Q: The target is a glyoxalase/bleomycin resistance protein/dioxygenase superfamily protein from Pseudomonadota.

Target sequence: MSSQSNTPARPFSLMGLDHIVLRTPDPATLIGFYVEVLGAIVEREIPKFQLTQLRAGRSLIDVIGVDAPLAAENERNVDHFCLRIDPWDEAAIATYLRPYGLLVEESGIRYGAEGNGPSIYIKDPEGNVVELKGPPTD

Starting minibinder: MWRLADLDEADDVSPELKERMRRILEEKRRELGEPRNRLVGAPIEHEGRRYIVLLNDDRVRVLIKR

Backbone model:
């Protein structure tokens, strides 16, 4: 019988990244950065888990408070995550971010979920690398 | 439900609490030695309400949970 596949059909499809969870011993400063500097909005808090959920467009950035200092950056499995921003004005973005001293890598054209587009890398107060990516260029 | 407001315009925060919030934020920024534009935040609980106060440059804002 040649009708059988050795691999059953996947019963689901991926719909996108729903959220990411960041840990920090200083939640107020990290939340403040995403809210004040990047424009995220506090949507929910669950105090028993020390959890605050920040709205970033169609996704959430979750912040969990922890008691102990975090591991060094090179001990983390996640290299970075990307926030899609709009509009993209490289000079305005650079001018806005320069006082914060956060720029890790200058802008370049990089491939993402919508294809090639301009992006930069920054660091948040916890040392996470965050890519800010504009709309596709094609 | 959460609300973000400029501290000076938050009529539901007493003047005494506003001064405490400003002091806590300034002390934290000074201890960290950060540039003027670097953001600093602090949690505050007062009379059963939770706040997050934020200092960015000279601007102070407050997140209030209801």
């Amino acid at each position: 019988m040649s009708s059988q596949s050795n691999t059953p059909a996947r019963p689901f499809s991926l719909m996108g990244l729903d959220h990411i969870v960041l840990r920090t011993p200083d939640p107020a400063t990290l939340i403040g950065f995403y809210v004040e500097v990047l424009g995220a909005i506090v949507e929910r808090e669950i105090p028993k888990f020390q959890l605050t959920q920040l709205r970033a467009g169609r996704s959430l950035i979750d912040v969990i408070g922890v008691d102990a200092p975090l591991a060094a950056e090179n001990e983390r499995n996640v290299d970075h995550f990307c926030l899609r921003i709009d509009p993209w004005d490289e000079a305005a973005i650079a001018t806005y971010l320069r006082p914060y001293g956060l720029l890790v890598e200058e802008s370049g054209i990089r491939y993402g979920a919508e294809g090639n587009g301009p992006s930069i890398y920054i660091k948040d107060p916890e040392g996470n690398v965050v890519e800010l990516k504009g709309p596709p260029t094609d | 439900m959460w609300r973000l407001a400029d501290l000076d315009e938050a009529d539901d925060v007493s003047p005494e609490l506003k001064e405490r919030m400003r002091r806590i934020l300034e002390e934290k920024r000074r201890e960290l030695g950060e540039p003027r534009n670097r953001l600093v935040g602090a949690p505050i609980e007062h009379e059963g309400r939770r706040y997050i106060v934020l200092l960015n440059d000279d601007r102070v804002r407050v997140l209030i949970k209801r």

A: All structures and effects on binding here are computed, not measured.

Q: Is R38N/R50A/N56Q a predicted improvement or regression over the starting design?

A: A large regression, with no reliable pose. The binder's strand residues Arg50 and Asn56 originally form a salt bridge with target Glu45 and a hydrogen bond with Tyr100, respectively. Alanine cannot keep that bridge, which may contribute.

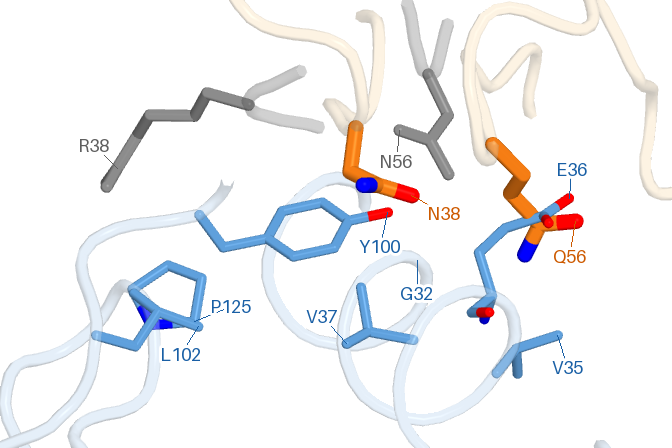
N56Q and R38N overlaid on the starting pose near target Glu36 and Tyr100, with old side chains gray, new ones orange and target residues blue. Dashes in these pictures mark polar contacts in a single prediction; the text counts only contacts that most of the models share.

Q: True or false: R50D/L54P/K65L weakens predicted binding.

A: True, greatly, and no convincing complex emerges. Aspartate could repel target Glu45, while proline could distort the strand where binder Leu54 rests on target Gly32.

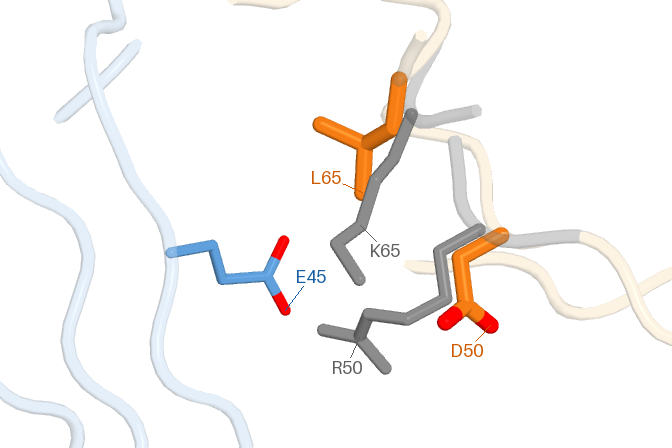
R50D and K65L overlaid on the starting pose near target Glu45.

Q: Does L54M/N56R/R66E reduce modelled binding?

A: No, it increases it greatly, and this becomes the parent sequence, the best so far. Binder Met54 still covers target Gly32. Arg56 keeps packing on target Tyr100 but hydrogen-bonds to the Pro99 backbone instead, and binder Leu63 gains target Val35. Binder position 66 makes no lasting contact either way. No replacement can be credited alone.

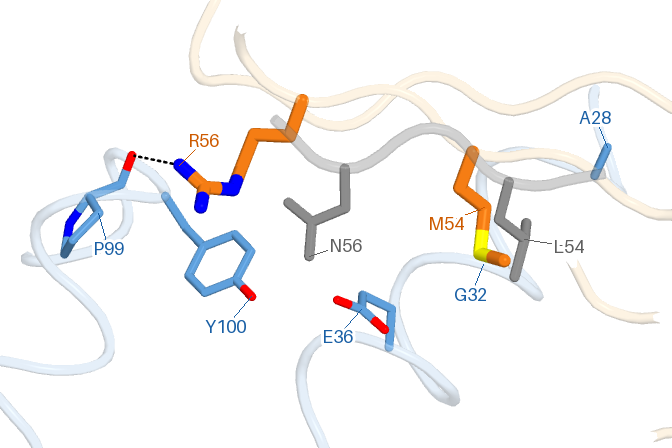
N56R and L54M with target Gly32, Pro99 and Tyr100.

Q: Would K28S/L39I/V40A be a stronger or weaker predicted binder?

A: Much weaker, it seems, with no dependable pose. Serine cannot keep the salt bridge from the binder's helical Lys28 to target Asp26. Isoleucine, branching nearer the backbone, may fit poorly where the binder's loop residue Leu39 meets target Gly32 and Glu36.

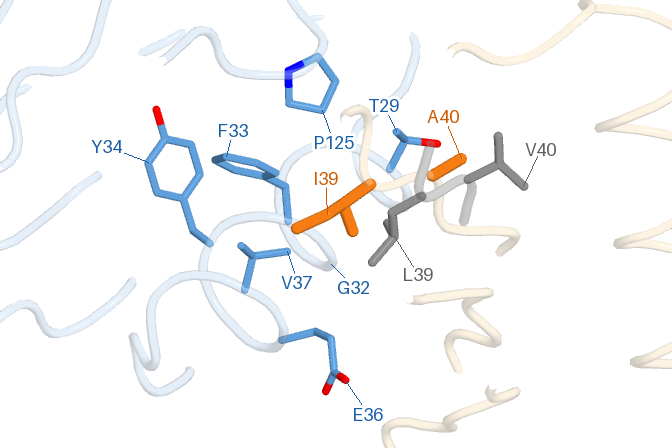
L39I and V40A overlaid on the parent pose near target Thr29, Gly32 and Glu36.

Q: Is P43K/R56F expected to improve or worsen binding?

A: Improve it, and both replacements enter the parent sequence. Binder Phe56 gives up arginine's hydrogen bond but packs against target Pro99 as well as Tyr100, rings that plausibly suit an aromatic partner. Binder Lys43 only grazes target Pro27 and Ala28, and Lys65 loses a salt bridge to target Glu45. Phenylalanine is the likelier cause, though it is not isolated.

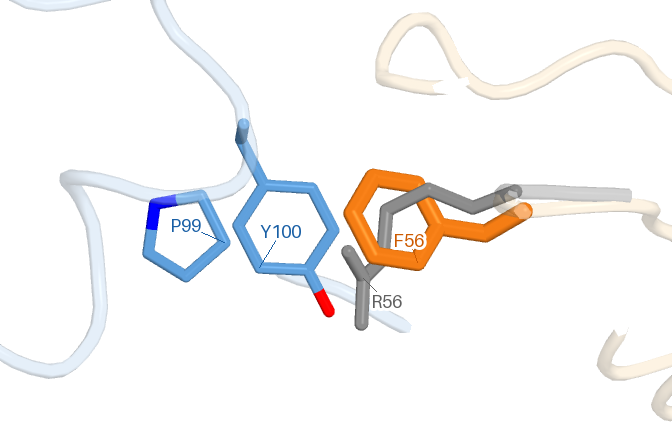
R56F beside target Pro99 and Tyr100.

Q: True or false: V40N/K43L/F56L makes a weaker binder in the model.

A: True, much weaker. Binder Leu56 keeps target Tyr100 but loses Pro99, while positions 40 and 43 remain peripheral. New contacts from binder Arg36 and Asn37, including a salt bridge and a hydrogen bond, apparently cannot compensate.

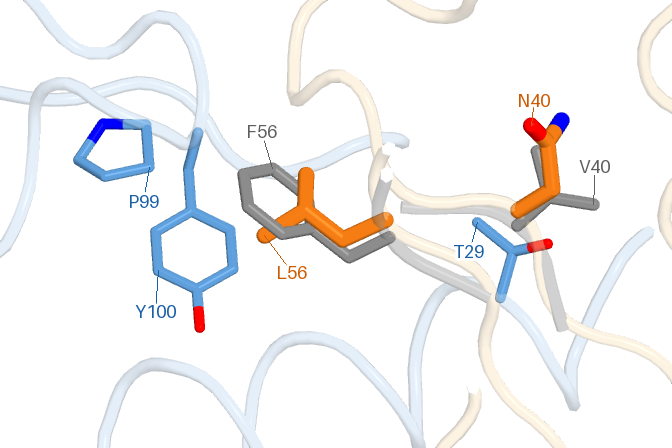
F56L and V40N with target Thr29, Pro99 and Tyr100.

Q: Does R38Y/F56R reduce predicted binding?

A: Yes, sharply. In the binder's loop, Tyr38 settles against target Phe33 and Tyr100, where arginine made little contact. But the restored Arg56 packs only on Tyr100, without its earlier hydrogen bond, so losing Pro99 may again matter.

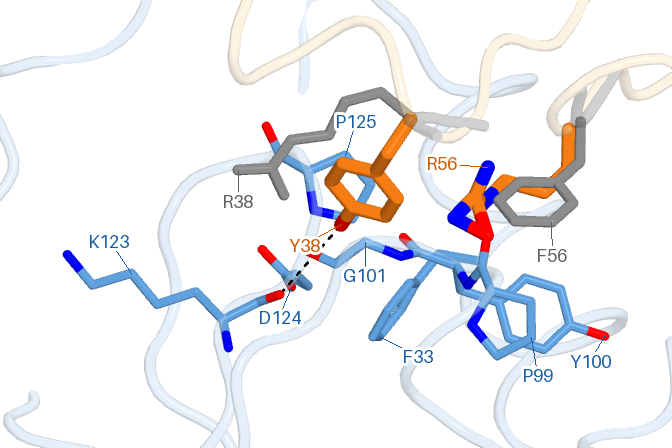
F56R and R38Y with target Phe33, Pro99 and Tyr100.

Q: Would R38K/A42V/L63F be a stronger or weaker candidate in the predictions?

A: Weaker. Binder Leu63 spans target Val35 and Val42, whereas the rigid phenylalanine keeps only Val35. Binder Leu39 also loses target Glu36, and binder Arg36 gains polar contacts but approaches the like-charged target Lys123. Binder positions 38 and 42 stay marginal.

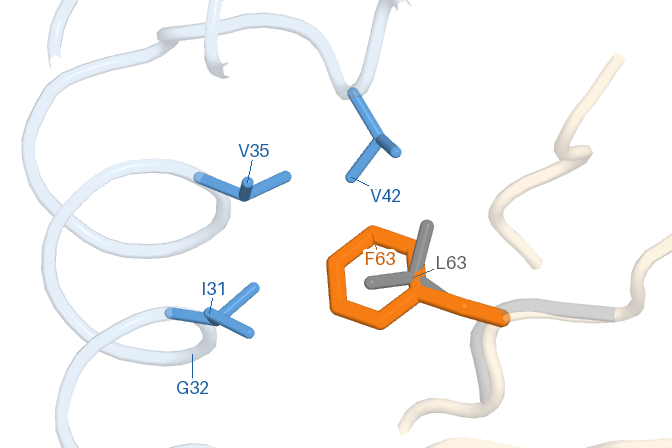
L63F beside target Val35 and Val42.

Q: Is R38F/M54Y a computed improvement or regression?

A: A large regression, despite new contacts. Binder Phe38 packs on target Tyr100 and Leu102, and Tyr54 keeps Gly32 while hydrogen-bonding to Glu36. However, binder Leu39, Phe56 and Leu63 lose target Glu36, Pro99 and Val35, respectively. The added rings may displace their neighbours.

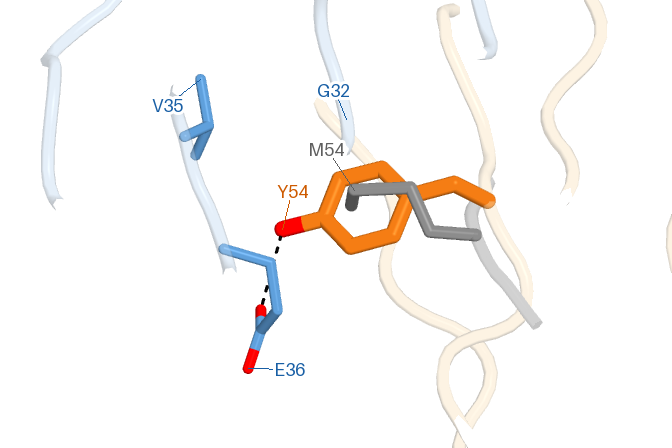
M54Y beside target Gly32, Val35 and Glu36.

Q: True or false: L39V/V40A weakens predicted binding.

A: True, by a lot. Binder Val39 keeps target Gly32 but trades Glu36 for Tyr100, while position 40 still only brushes Thr29. Leucine's longer reach may matter along this target helix.

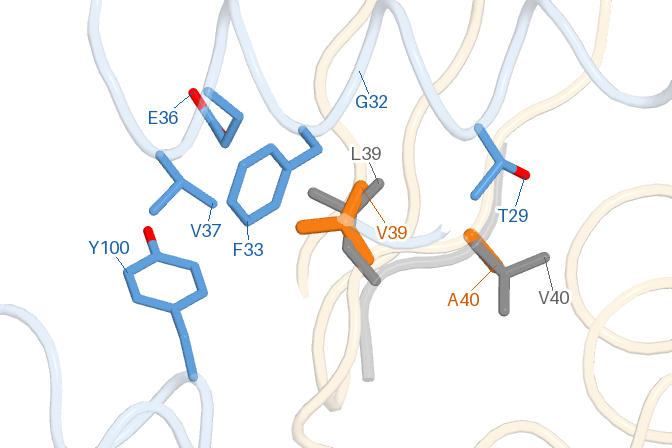
L39V and V40A with target Thr29, Gly32, Glu36 and Tyr100.

Q: Does R50S/R61A reduce expected binding?

A: Yes, greatly. The salt bridges from binder strand residues Arg50 and Arg61 to target Glu45 and Glu36 both disappear. Binder Lys65 picks up Glu45, apparently too little to replace them.

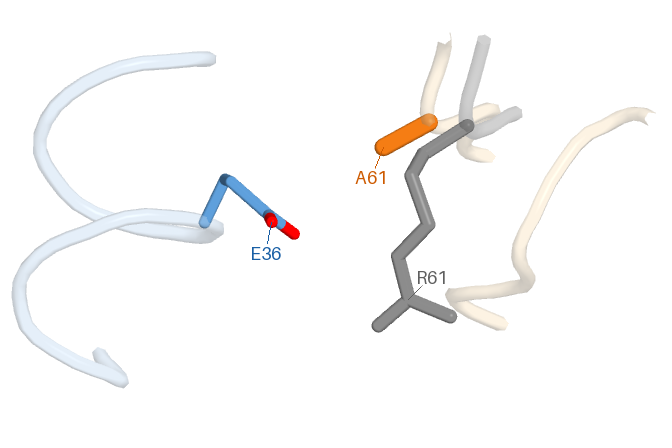
R61A beside target Glu36.

Q: Would I52Y/R59M bind more strongly or weakly in the model?

A: More weakly. Binder Tyr52 keeps isoleucine's packing on target Ala28 and Ile31 and adds a hydrogen bond to Glu45. Met59 loses only arginine's faint contact with target Glu36 and Tyr100. The contacts do not readily explain the decline.

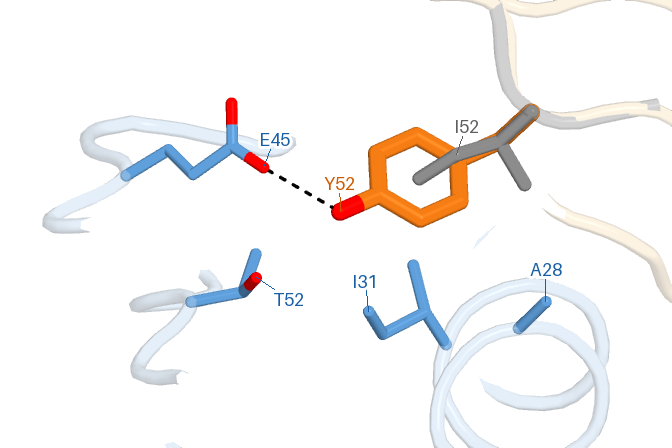
I52Y with target Ala28, Ile31 and Glu45.

Q: Is K28G/L39Q/R61Q a predicted improvement or regression?

A: A large regression, with no trustworthy pose. It removes the binder's charged partners for target Asp26 and Glu36 and puts a polar group where Leu39 covers target Gly32. Any of these could contribute.

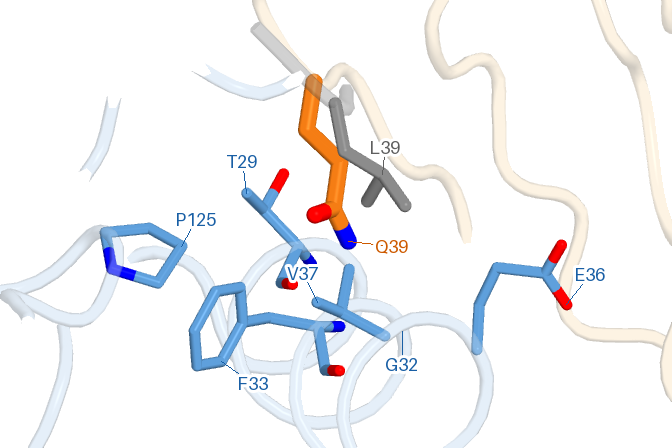
L39Q overlaid on the parent pose near target Gly32 and Glu36.

Q: True or false: R38Y/F56L lowers computed binding.

A: True, substantially. Binder Tyr38 and Leu56 both pack on target Tyr100, but Pro99 is lost again. Despite some gains nearby, binder Leu39, Ile52 and Leu63 also lose target Glu36, Ile31 and Val35, suggesting a wider shift.

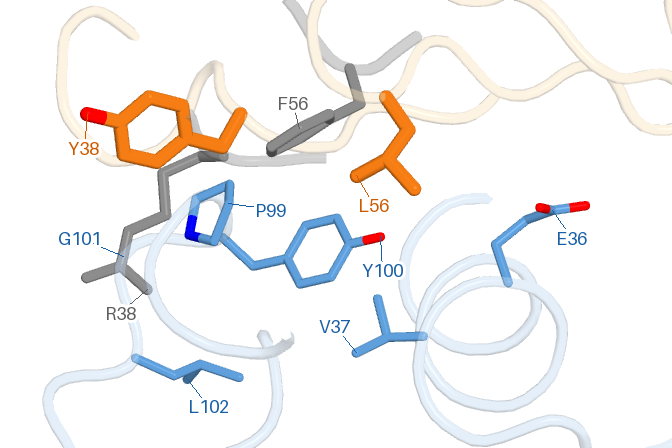
F56L and R38Y with target Pro99 and Tyr100.

Q: Does R38L/V40A/L63N reduce modelled binding?

A: Yes, steeply. Binder Leu38 has no stable contact, Ala40 stays marginal, and Asn63 keeps target Val42 but loses Val35. A polar amide probably suits these valines poorly. Binder Leu39 and Ile52 also lose target Glu36 and Ala28, although Lys43 gains a salt bridge to Glu45.

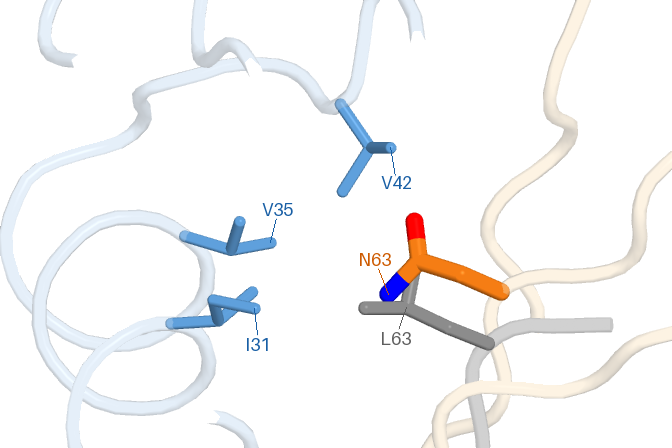
L63N beside target Ile31, Val35 and Val42.

Q: Would A42F/R50L/I52V be a stronger or weaker predicted binder?

A: Much weaker, and its placement is uncertain. Leucine cannot form the bridge to target Glu45, valine offers less packing for target Ala28 and Ile31, and phenylalanine may crowd the spot where binder Ala42 skims Ala28.

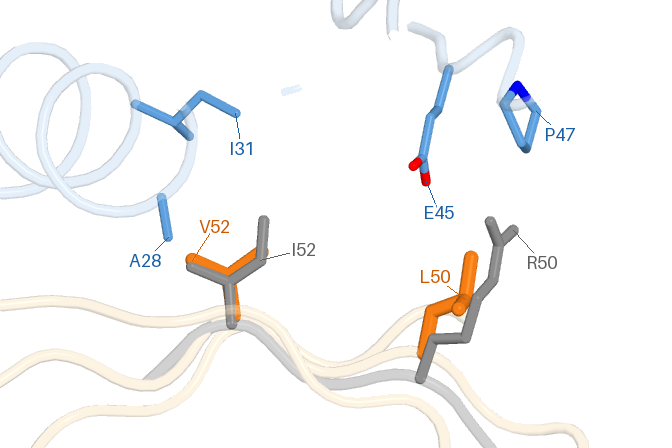
I52V and R50L overlaid on the parent pose near target Ala28, Ile31 and Glu45.

Q: Is L39T/L63I an expected improvement or regression?

A: A large regression. Binder Thr39 loses leucine's packing on target Gly32 and Glu36, and Ile63 keeps Val35 but loses Val42. Both branch near the backbone, which may limit their reach.

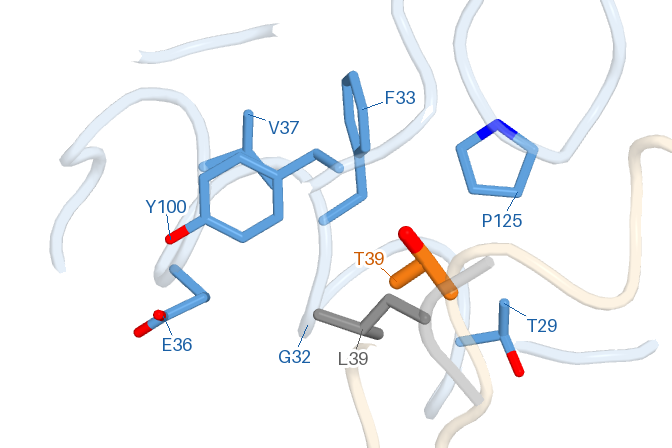
L39T with target Thr29, Gly32 and Glu36.

Q: Which design is best overall?

A: The parent sequence carrying P43K/L54M/N56F/R66E relative to the start. It is predicted to bind far better, with a confidently modelled interface.

Final sequence: MWRLADLDEADDVSPELKERMRRILEEKRRELGEPRNRLVGAKIEHEGRRYIVMLFDDRVRVLIKE

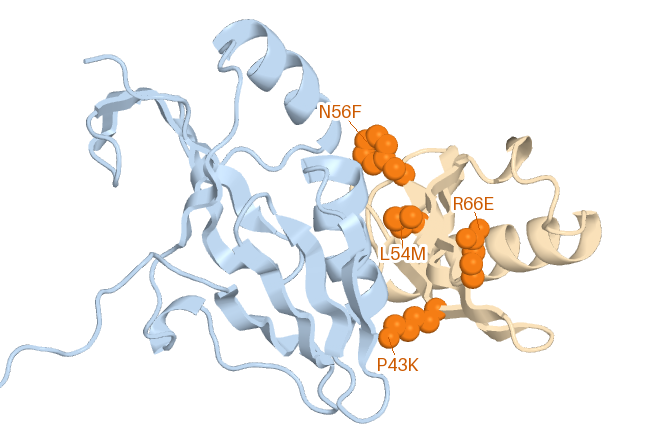
The final complex, with the target pale blue, the binder pale orange and side chains that differ from the start as orange spheres.

Q: What does this target want from a binder?

A: The predictions favor nonpolar packing along its helices: binder Ile52 on target Ala28 and Ile31, Met54 on Gly32, Leu39 on Gly32 and Glu36, and aromatic Phe56 on Pro99 and Tyr100. Binder Leu63 spans target Val35 and Val42. Positive side chains at binder positions 28, 50 and 61 pair with target Asp26, Glu45 and Glu36. Binder Trp2, against target Val42 and Glu45, and Gly41, whose backbone hydrogen-bonds to target Thr29, also contribute contacts but are never varied.

The predictions disfavor removing those charges, replacing the leucines at binder positions 39 and 63, losing contact with target Pro99, or adding rings at binder positions 38, 52 and 54, even when new contacts form. Because every variant combines replacements, these preferences are inferences.